# Designing an antibody Fv against a Bacteroidota acylphosphatase

The site on this Bacteroidota acylphosphatase mixes aromatic side chains with arginines, lysines and exposed loop backbone. A binder has to cover the greasy rings without stranding the polar groups beside them. All structures and binding outcomes here are computed from modelled interfaces, not measured.

Target sequence: MAQRSVHIIVTGRVQGVGYRWFVTQKAADYKITGWVRNLPDQNIEIVAHGTKPDMEVFIDWVKIGPTRARVLSVSVSDFVTESIPDSFSVR

Starting antibody Fv: VH: EVQLLESGGGLVQPGGSLRLSCAASGFNFSYSYISWVRQAPGKGLELVSDIVNDFGDYATYYSDSVKDRFTISRDDSKNTLYLQMNSLRAEDTAVYYCTVRRNYTFDYWGQGTLVTVSS VL: DIQLTQSPSSLSASVGDRVTITCRASQSVSKNGVDLLHWYQQKPGKAPKLLIYRGSNLQSGVPSRFSGSGSGTDFTLTISSLQPEDFATYYCQHSVSEPETFGGGTKVEIK

Numbering runs sequentially along each chain. Binder residues are marked VH or VL, and unmarked residues belong to the target. Each variant is built on the baseline, the best design up to that point, and compared with it.

1. What is the predicted binding consequence of VL N32R? Improvement. In CDR-L1, the asparagine hydrogen-bonds to the backbone of D60 and rests against I64. Arginine gives up that bond but lies along both K63 and I64. Its long aliphatic stem probably covers enough extra surface to offset having a positive charge near K63. This variant becomes the baseline.

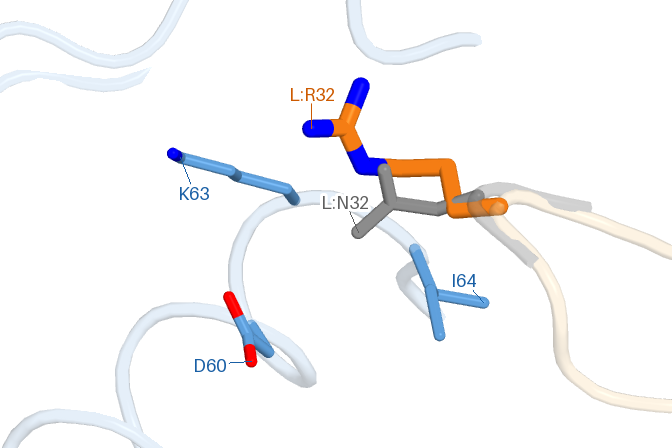
VL N32R is shown near D60, K63 and I64, with the old side chain gray, the new one orange and target residues blue. Dashes in these pictures mark polar contacts in a single prediction; some don't hold up in repeat predictions, and the text doesn't count them.

2. Can VH D57N/VH N103I/VL E98Y out-bind the baseline? No, it is predicted to fall far short. The isoleucine in CDR-H3 extends contact from F22 to Q25 and K26. However, VH N57 loses the aspartate's salt bridge to R20 and hydrogen bond to N38, while VL Y98 touches R68 without the glutamate's salt bridge. The lost charge pairing may outweigh the added surface. The baseline stands.

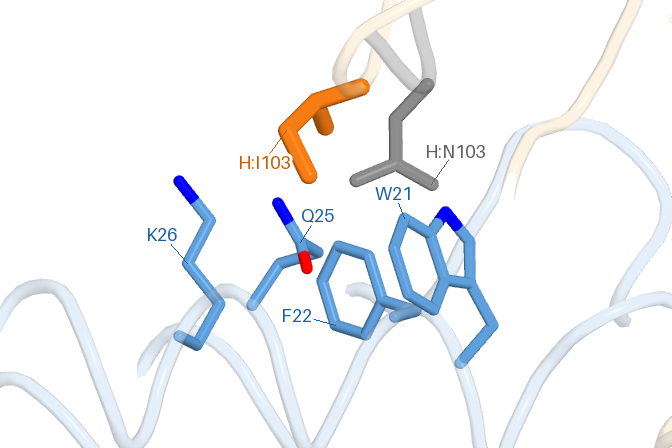
VH N103I is shown with W21, F22, Q25 and K26.

3. With VH V52Q/VL R32E, is binding tightened or loosened? Greatly loosened, by the look of the model. In CDR-H2, glutamine trades the valine's nonpolar contact with W21 for hydrogen bonds to the V17 and G18 backbone. VL E32 keeps I64 but loses K63, despite its complementary charge. Either loss could be responsible, and neither change is kept.

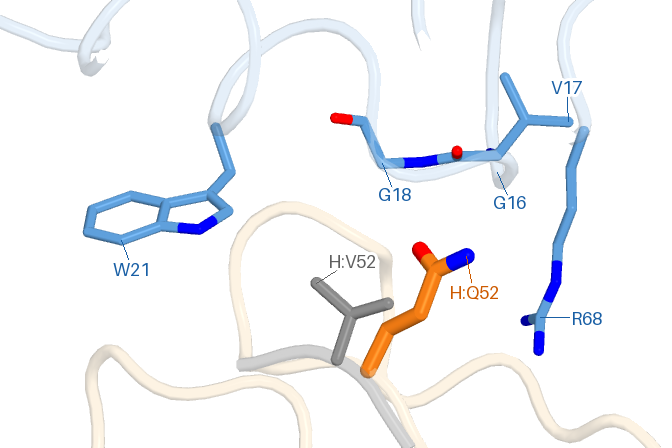
VH V52Q is shown with G16, V17, G18, W21 and R68.

4. How does VH F55G/VL D35N affect recognition of the target? Recognition is predicted to improve. Glycine gives up the phenylalanine's contacts with W21 and most of its hold on R20 and V90. Its neighbour VH D54, though, now settles against G18 and forms hydrogen bonds with G18 and R20. Removing the ring may let CDR-H2 fit closer. VL position 35 has no lasting target contact either way, but its share cannot be separated. Both changes enter the baseline.

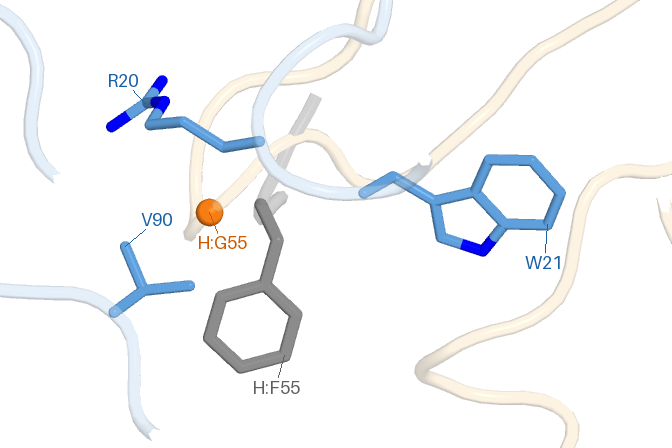
VH F55G is shown with R20, W21 and V90.

5. Does VH Y33E/VH N53V/VL S97Q favour binding or disfavour it? The prediction disfavours it. In CDR-H1, glutamate exchanges the tyrosine's contact with W21 for a salt bridge to R68. VH position 53 only grazes W21 before and after, as VL position 97 does T67. The new ion pair may be poor compensation for uncovering the tryptophan, though the other changes could contribute. All are dropped.

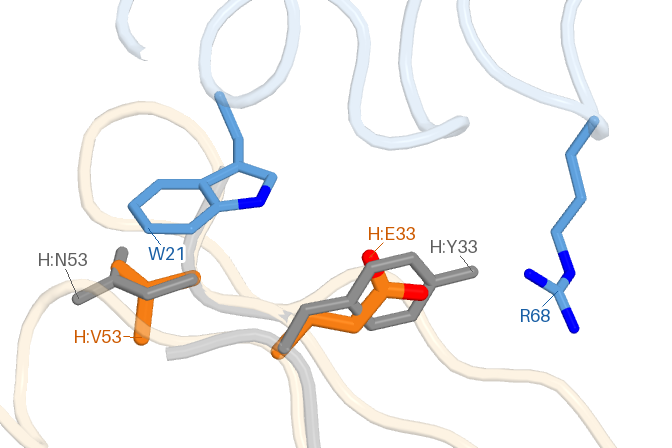
VH Y33E and VH N53V are shown with W21 and R68.

6. What does VH Y33N/VH D50Y/VL V34T do to complex formation? It is predicted to be strongly disfavoured. VH N33 lets go of W21, and tyrosine at VH position 50 replaces a salt bridge to R68 with a glancing contact. In CDR-L1, the more polar threonine keeps the valine's contact with W61 but not with I64. With losses at each position, none can be singled out. The baseline is unchanged.

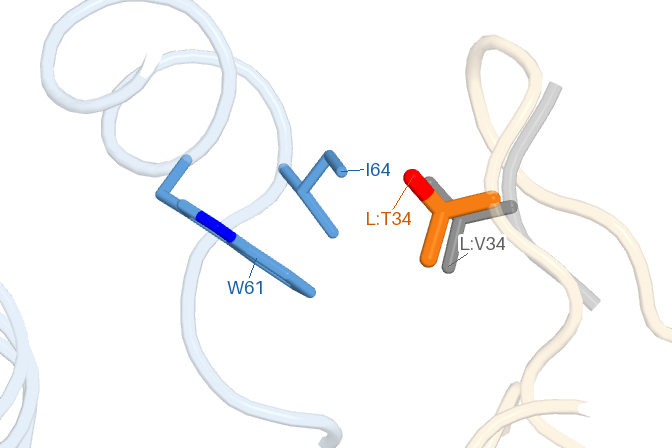
VL V34T is shown with W61 and I64.

7. What, in brief, is the predicted binding consequence of VH Y104G/VL E98I? A steep decline. The CDR-H3 tyrosine nestles against F22, W61 and P66 and hydrogen-bonds to the G65 backbone, and glycine does none of this. VL I98 touches T67 and R68 but cannot form the salt bridge. New hydrogen bonds elsewhere do not compensate. The missing ring is a plausible main cause, and the variant is set aside.

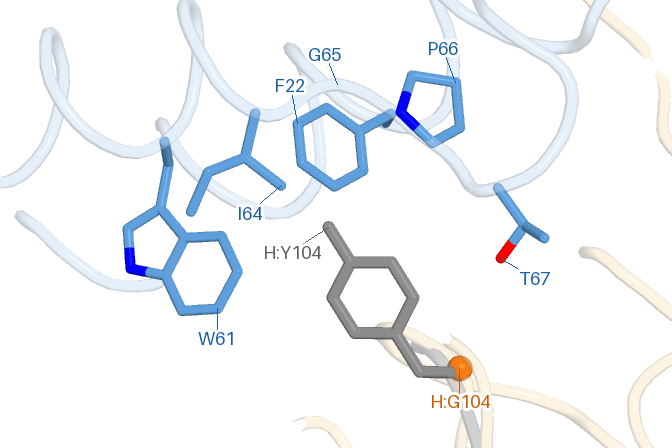
VH Y104G is shown with F22, W61, I64, G65, P66 and T67.

8. Can VH R102L/VL E98Q out-bind the baseline? No, the prediction is roughly a tie. Leucine brushes W21, where the arginine had no lasting contact. In CDR-L3, glutamine stays against R68 without the salt bridge, and VL R54 no longer sits near the like-charged K26. That salt bridge seems dispensable here, so its loss may not explain variants 2 and 7. The baseline stays.

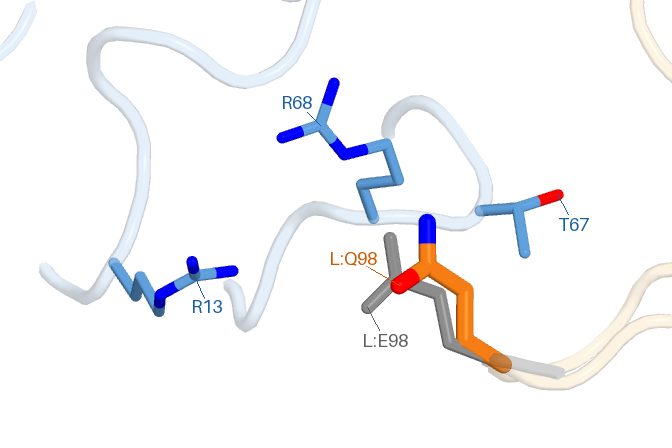
VL E98Q is shown with R13, T67 and R68.

9. Does VH Y33A/VH N103G tighten or loosen binding? Seemingly neither, in the model. Alanine, small as it is, retains the tyrosine's contact with W21. Glycine swaps the asparagine's faint contacts with W21, F22 and K26 for a backbone hydrogen bond to Q25, and VH D54 gains one to the Y19 backbone. An aromatic ring at VH position 33 is apparently not essential in this combination. Neither change is carried forward.

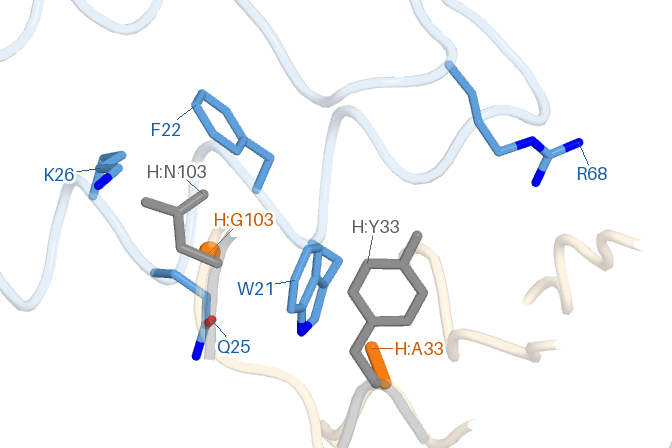
VH N103G and VH Y33A are shown with W21, F22, Q25, K26 and R68.

10. What effect does VH S32G/VH R102G have on recognition? Predicted recognition looks essentially the same. Neither original side chain does much at the interface, and both glycines merely skim W21. Elsewhere, hydrogen bonds to the V17 and Y19 backbone appear while others to W21 and R68 vanish, perhaps cancelling out. The baseline is retained.

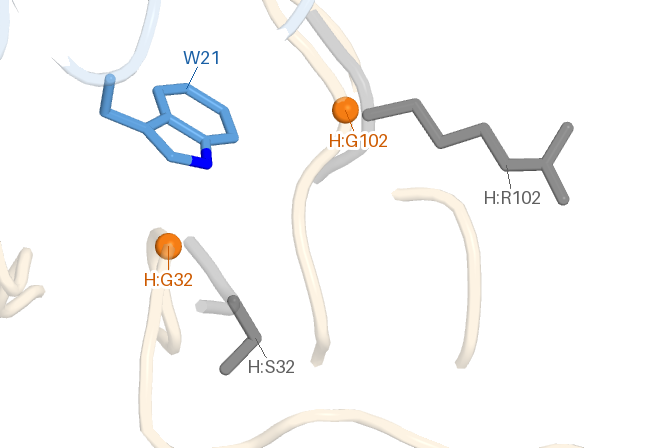
VH R102G and VH S32G are shown with W21.

11. Is binding favoured or disfavoured by VH D57P/VL R32Q/VL R54G? Disfavoured, according to the prediction. Proline removes the salt bridge to R20, VL Q32 keeps I64 but loses K63, and glycine in CDR-L2 abandons W61. Replacing the two arginines relieves like-charge encounters with K63 and K26, but the contacts given up seem to matter more. The changes are discarded.

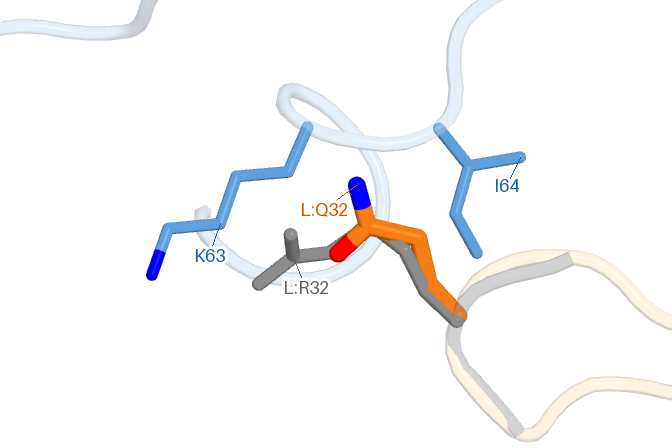
VL R32Q is shown with K63 and I64.

12. How does complex formation fare with VH N103E/VL E100N? It is predicted to be about unaffected. VH E103 sits more firmly against W21 and F22 than the asparagine does, but makes no salt bridge to K26. The shorter VL N100 loses most of its contact with T67, and VH Y104 slips off P66. Gains and losses may balance, and the baseline holds.

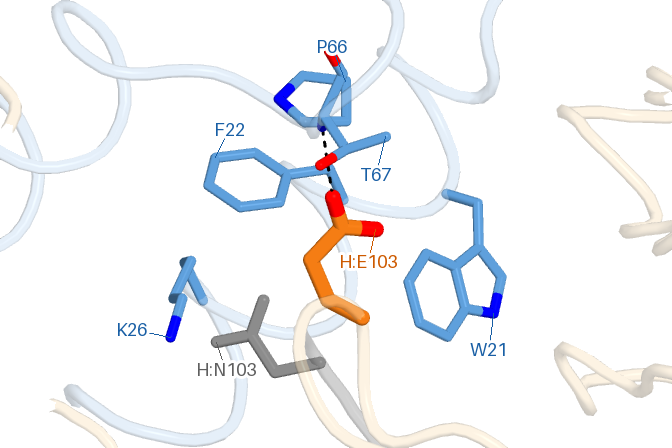
VH N103E is shown with W21, F22, K26, P66 and T67.

13. What is the predicted binding consequence of VH Y31A/VH I34L/VH R101Y? Improvement. VH A31 keeps its hydrogen bond to W21, which uses the backbone and needs no ring. VH position 34 stays out of contact. In CDR-H3, tyrosine hydrogen-bonds to T67, whereas the arginine only brushed W21. Further links form from VH D54 to Y19, VH N103 to K26 and VL E98 to R13, though VH Y104 leaves P66 and VH T60 leaves R68. Shedding positive charge may suit this basic site, but no change is tested alone. All three join the baseline.

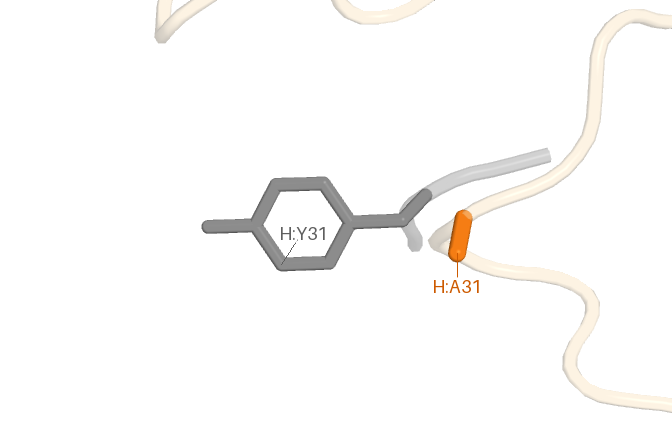
VH Y31A is shown, with no target residue close enough to be drawn.

14. Can VH D50M/VL L36F out-bind the baseline? No, it falls far short in the prediction. Phenylalanine in CDR-L1 meets W61 and I64, where leucine only grazed I64. Methionine touches R68 but forfeits the salt bridge, and VH A31, VH Y33 and VH V52 all lose their contacts with W21. As in variant 6, replacing VH D50 accompanies a large predicted loss, which suggests that its charge matters without proving it. Neither change is kept.

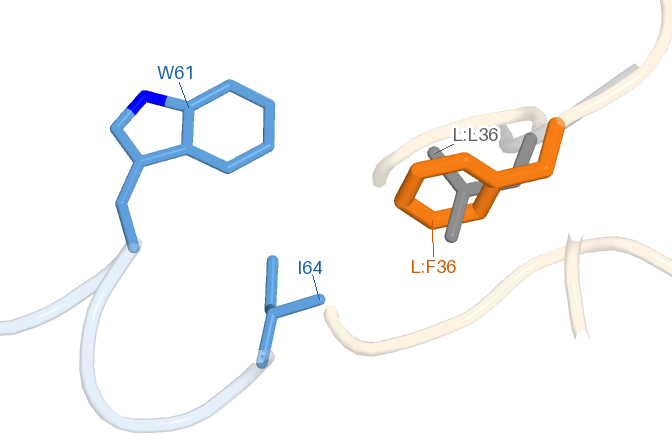
VL L36F is shown with W61 and I64.

15. With VH N53T, is binding tightened or loosened? Loosened, by the look of the model. Both side chains only skim W21, but the neighbours suffer: VH D54 loses its hydrogen bond to Y19, and VH G55 its backbone bond to R20. Threonine, like the valine in variant 5, branches close to the backbone and may distort CDR-H2. The asparagine stays.

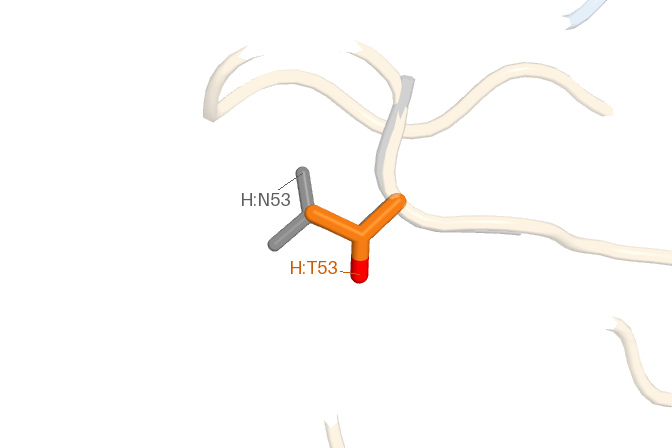
VH N53T is shown, with no target residue close enough to be drawn.

16. How does VH Y33T affect recognition? Recognition is predicted to suffer badly. Threonine loses the tyrosine's contact with W21, VH V52 also comes away, and the surrounding hydrogen bonds rearrange. Glutamate and asparagine at this position likewise lose W21 in poorer variants, while alanine keeps it in a tied one. Nonpolar contact therefore seems more important than size. The tyrosine stays.

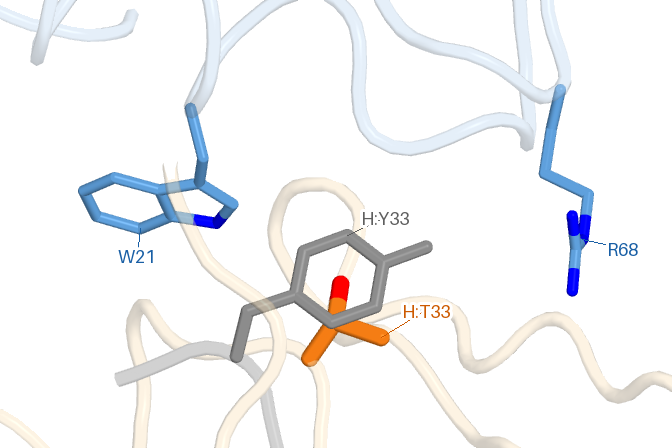
VH Y33T is shown with W21 and R68.

17. Does VL S95Y favour binding or disfavour it? The prediction disfavours it. Tyrosine preserves the serine's backbone hydrogen bond to T67 and adds side-chain contact there. However, VL V34 comes off W61, VL E98 loses its salt bridge to R13, and VL R54 again approaches K26. The bulky ring in CDR-L3 may push its surroundings out of place, and the change is dropped.

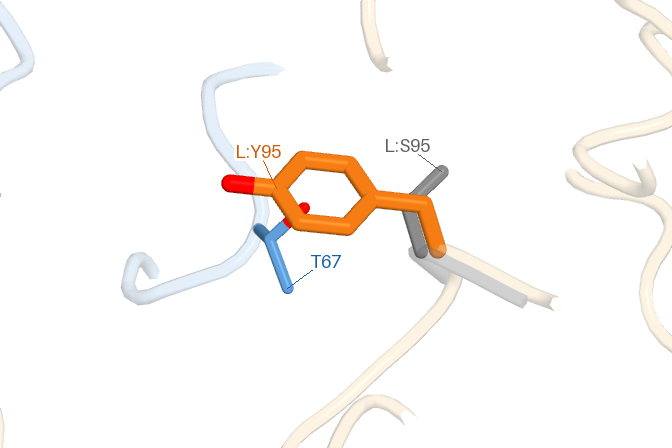
VL S95Y is shown with T67.

The best design overall is variant 13, which carries VH Y31A/I34L/F55G/R101Y and VL N32R/D35N. It is predicted to bind far better than the starting Fv, with a confidently modelled interface.

Final design: VH: EVQLLESGGGLVQPGGSLRLSCAASGFNFSASYLSWVRQAPGKGLELVSDIVNDGGDYATYYSDSVKDRFTISRDDSKNTLYLQMNSLRAEDTAVYYCTVYRNYTFDYWGQGTLVTVSS VL: DIQLTQSPSSLSASVGDRVTITCRASQSVSKRGVNLLHWYQQKPGKAPKLLIYRGSNLQSGVPSRFSGSGSGTDFTLTISSLQPEDFATYYCQHSVSEPETFGGGTKVEIK

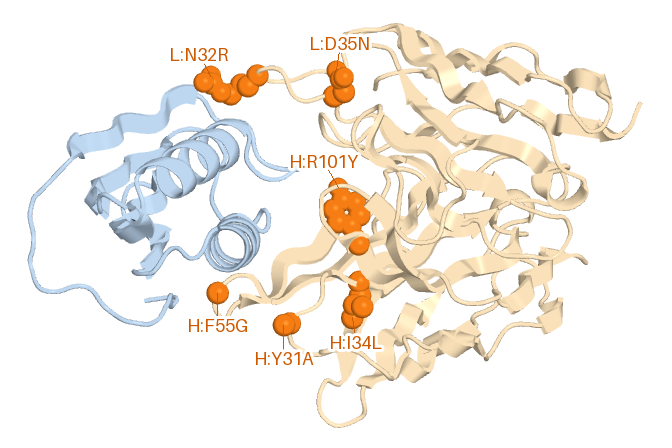
The whole final complex is shown with the target pale blue, the binder pale orange and side chains that differ from the start as orange spheres.

For this target, the predictions favour keeping the hydrophobic residues covered. VH Y33 and VH V52 provide nonpolar contact with W21, VH Y104 lays a ring against F22 and W61 while bonding to G65, and VL V34 covers W61 and I64. The long side chains of VL R32 and VL R54 appear useful against K63/I64 and W61 respectively, despite their charge.

Around these contacts, the predictions favour acids facing the target's arginines: VH D50 for R68, and VH D54 and VH D57 for R20. The charge on VL E98 seems more negotiable. Glycine at VH position 55 and asparagine at VH position 53 suit a CDR-H2 that bonds to the backbone from G18 to W21, and VH Y101 offers T67 a hydrogen bond. Several of these preferences rest on changes made together.

The predictions count against polar replacements for VH Y33, branching near the backbone at VH position 53 and a bulky ring at VL position 95. A new contact is unlikely to help if it displaces those already holding W21 and W61.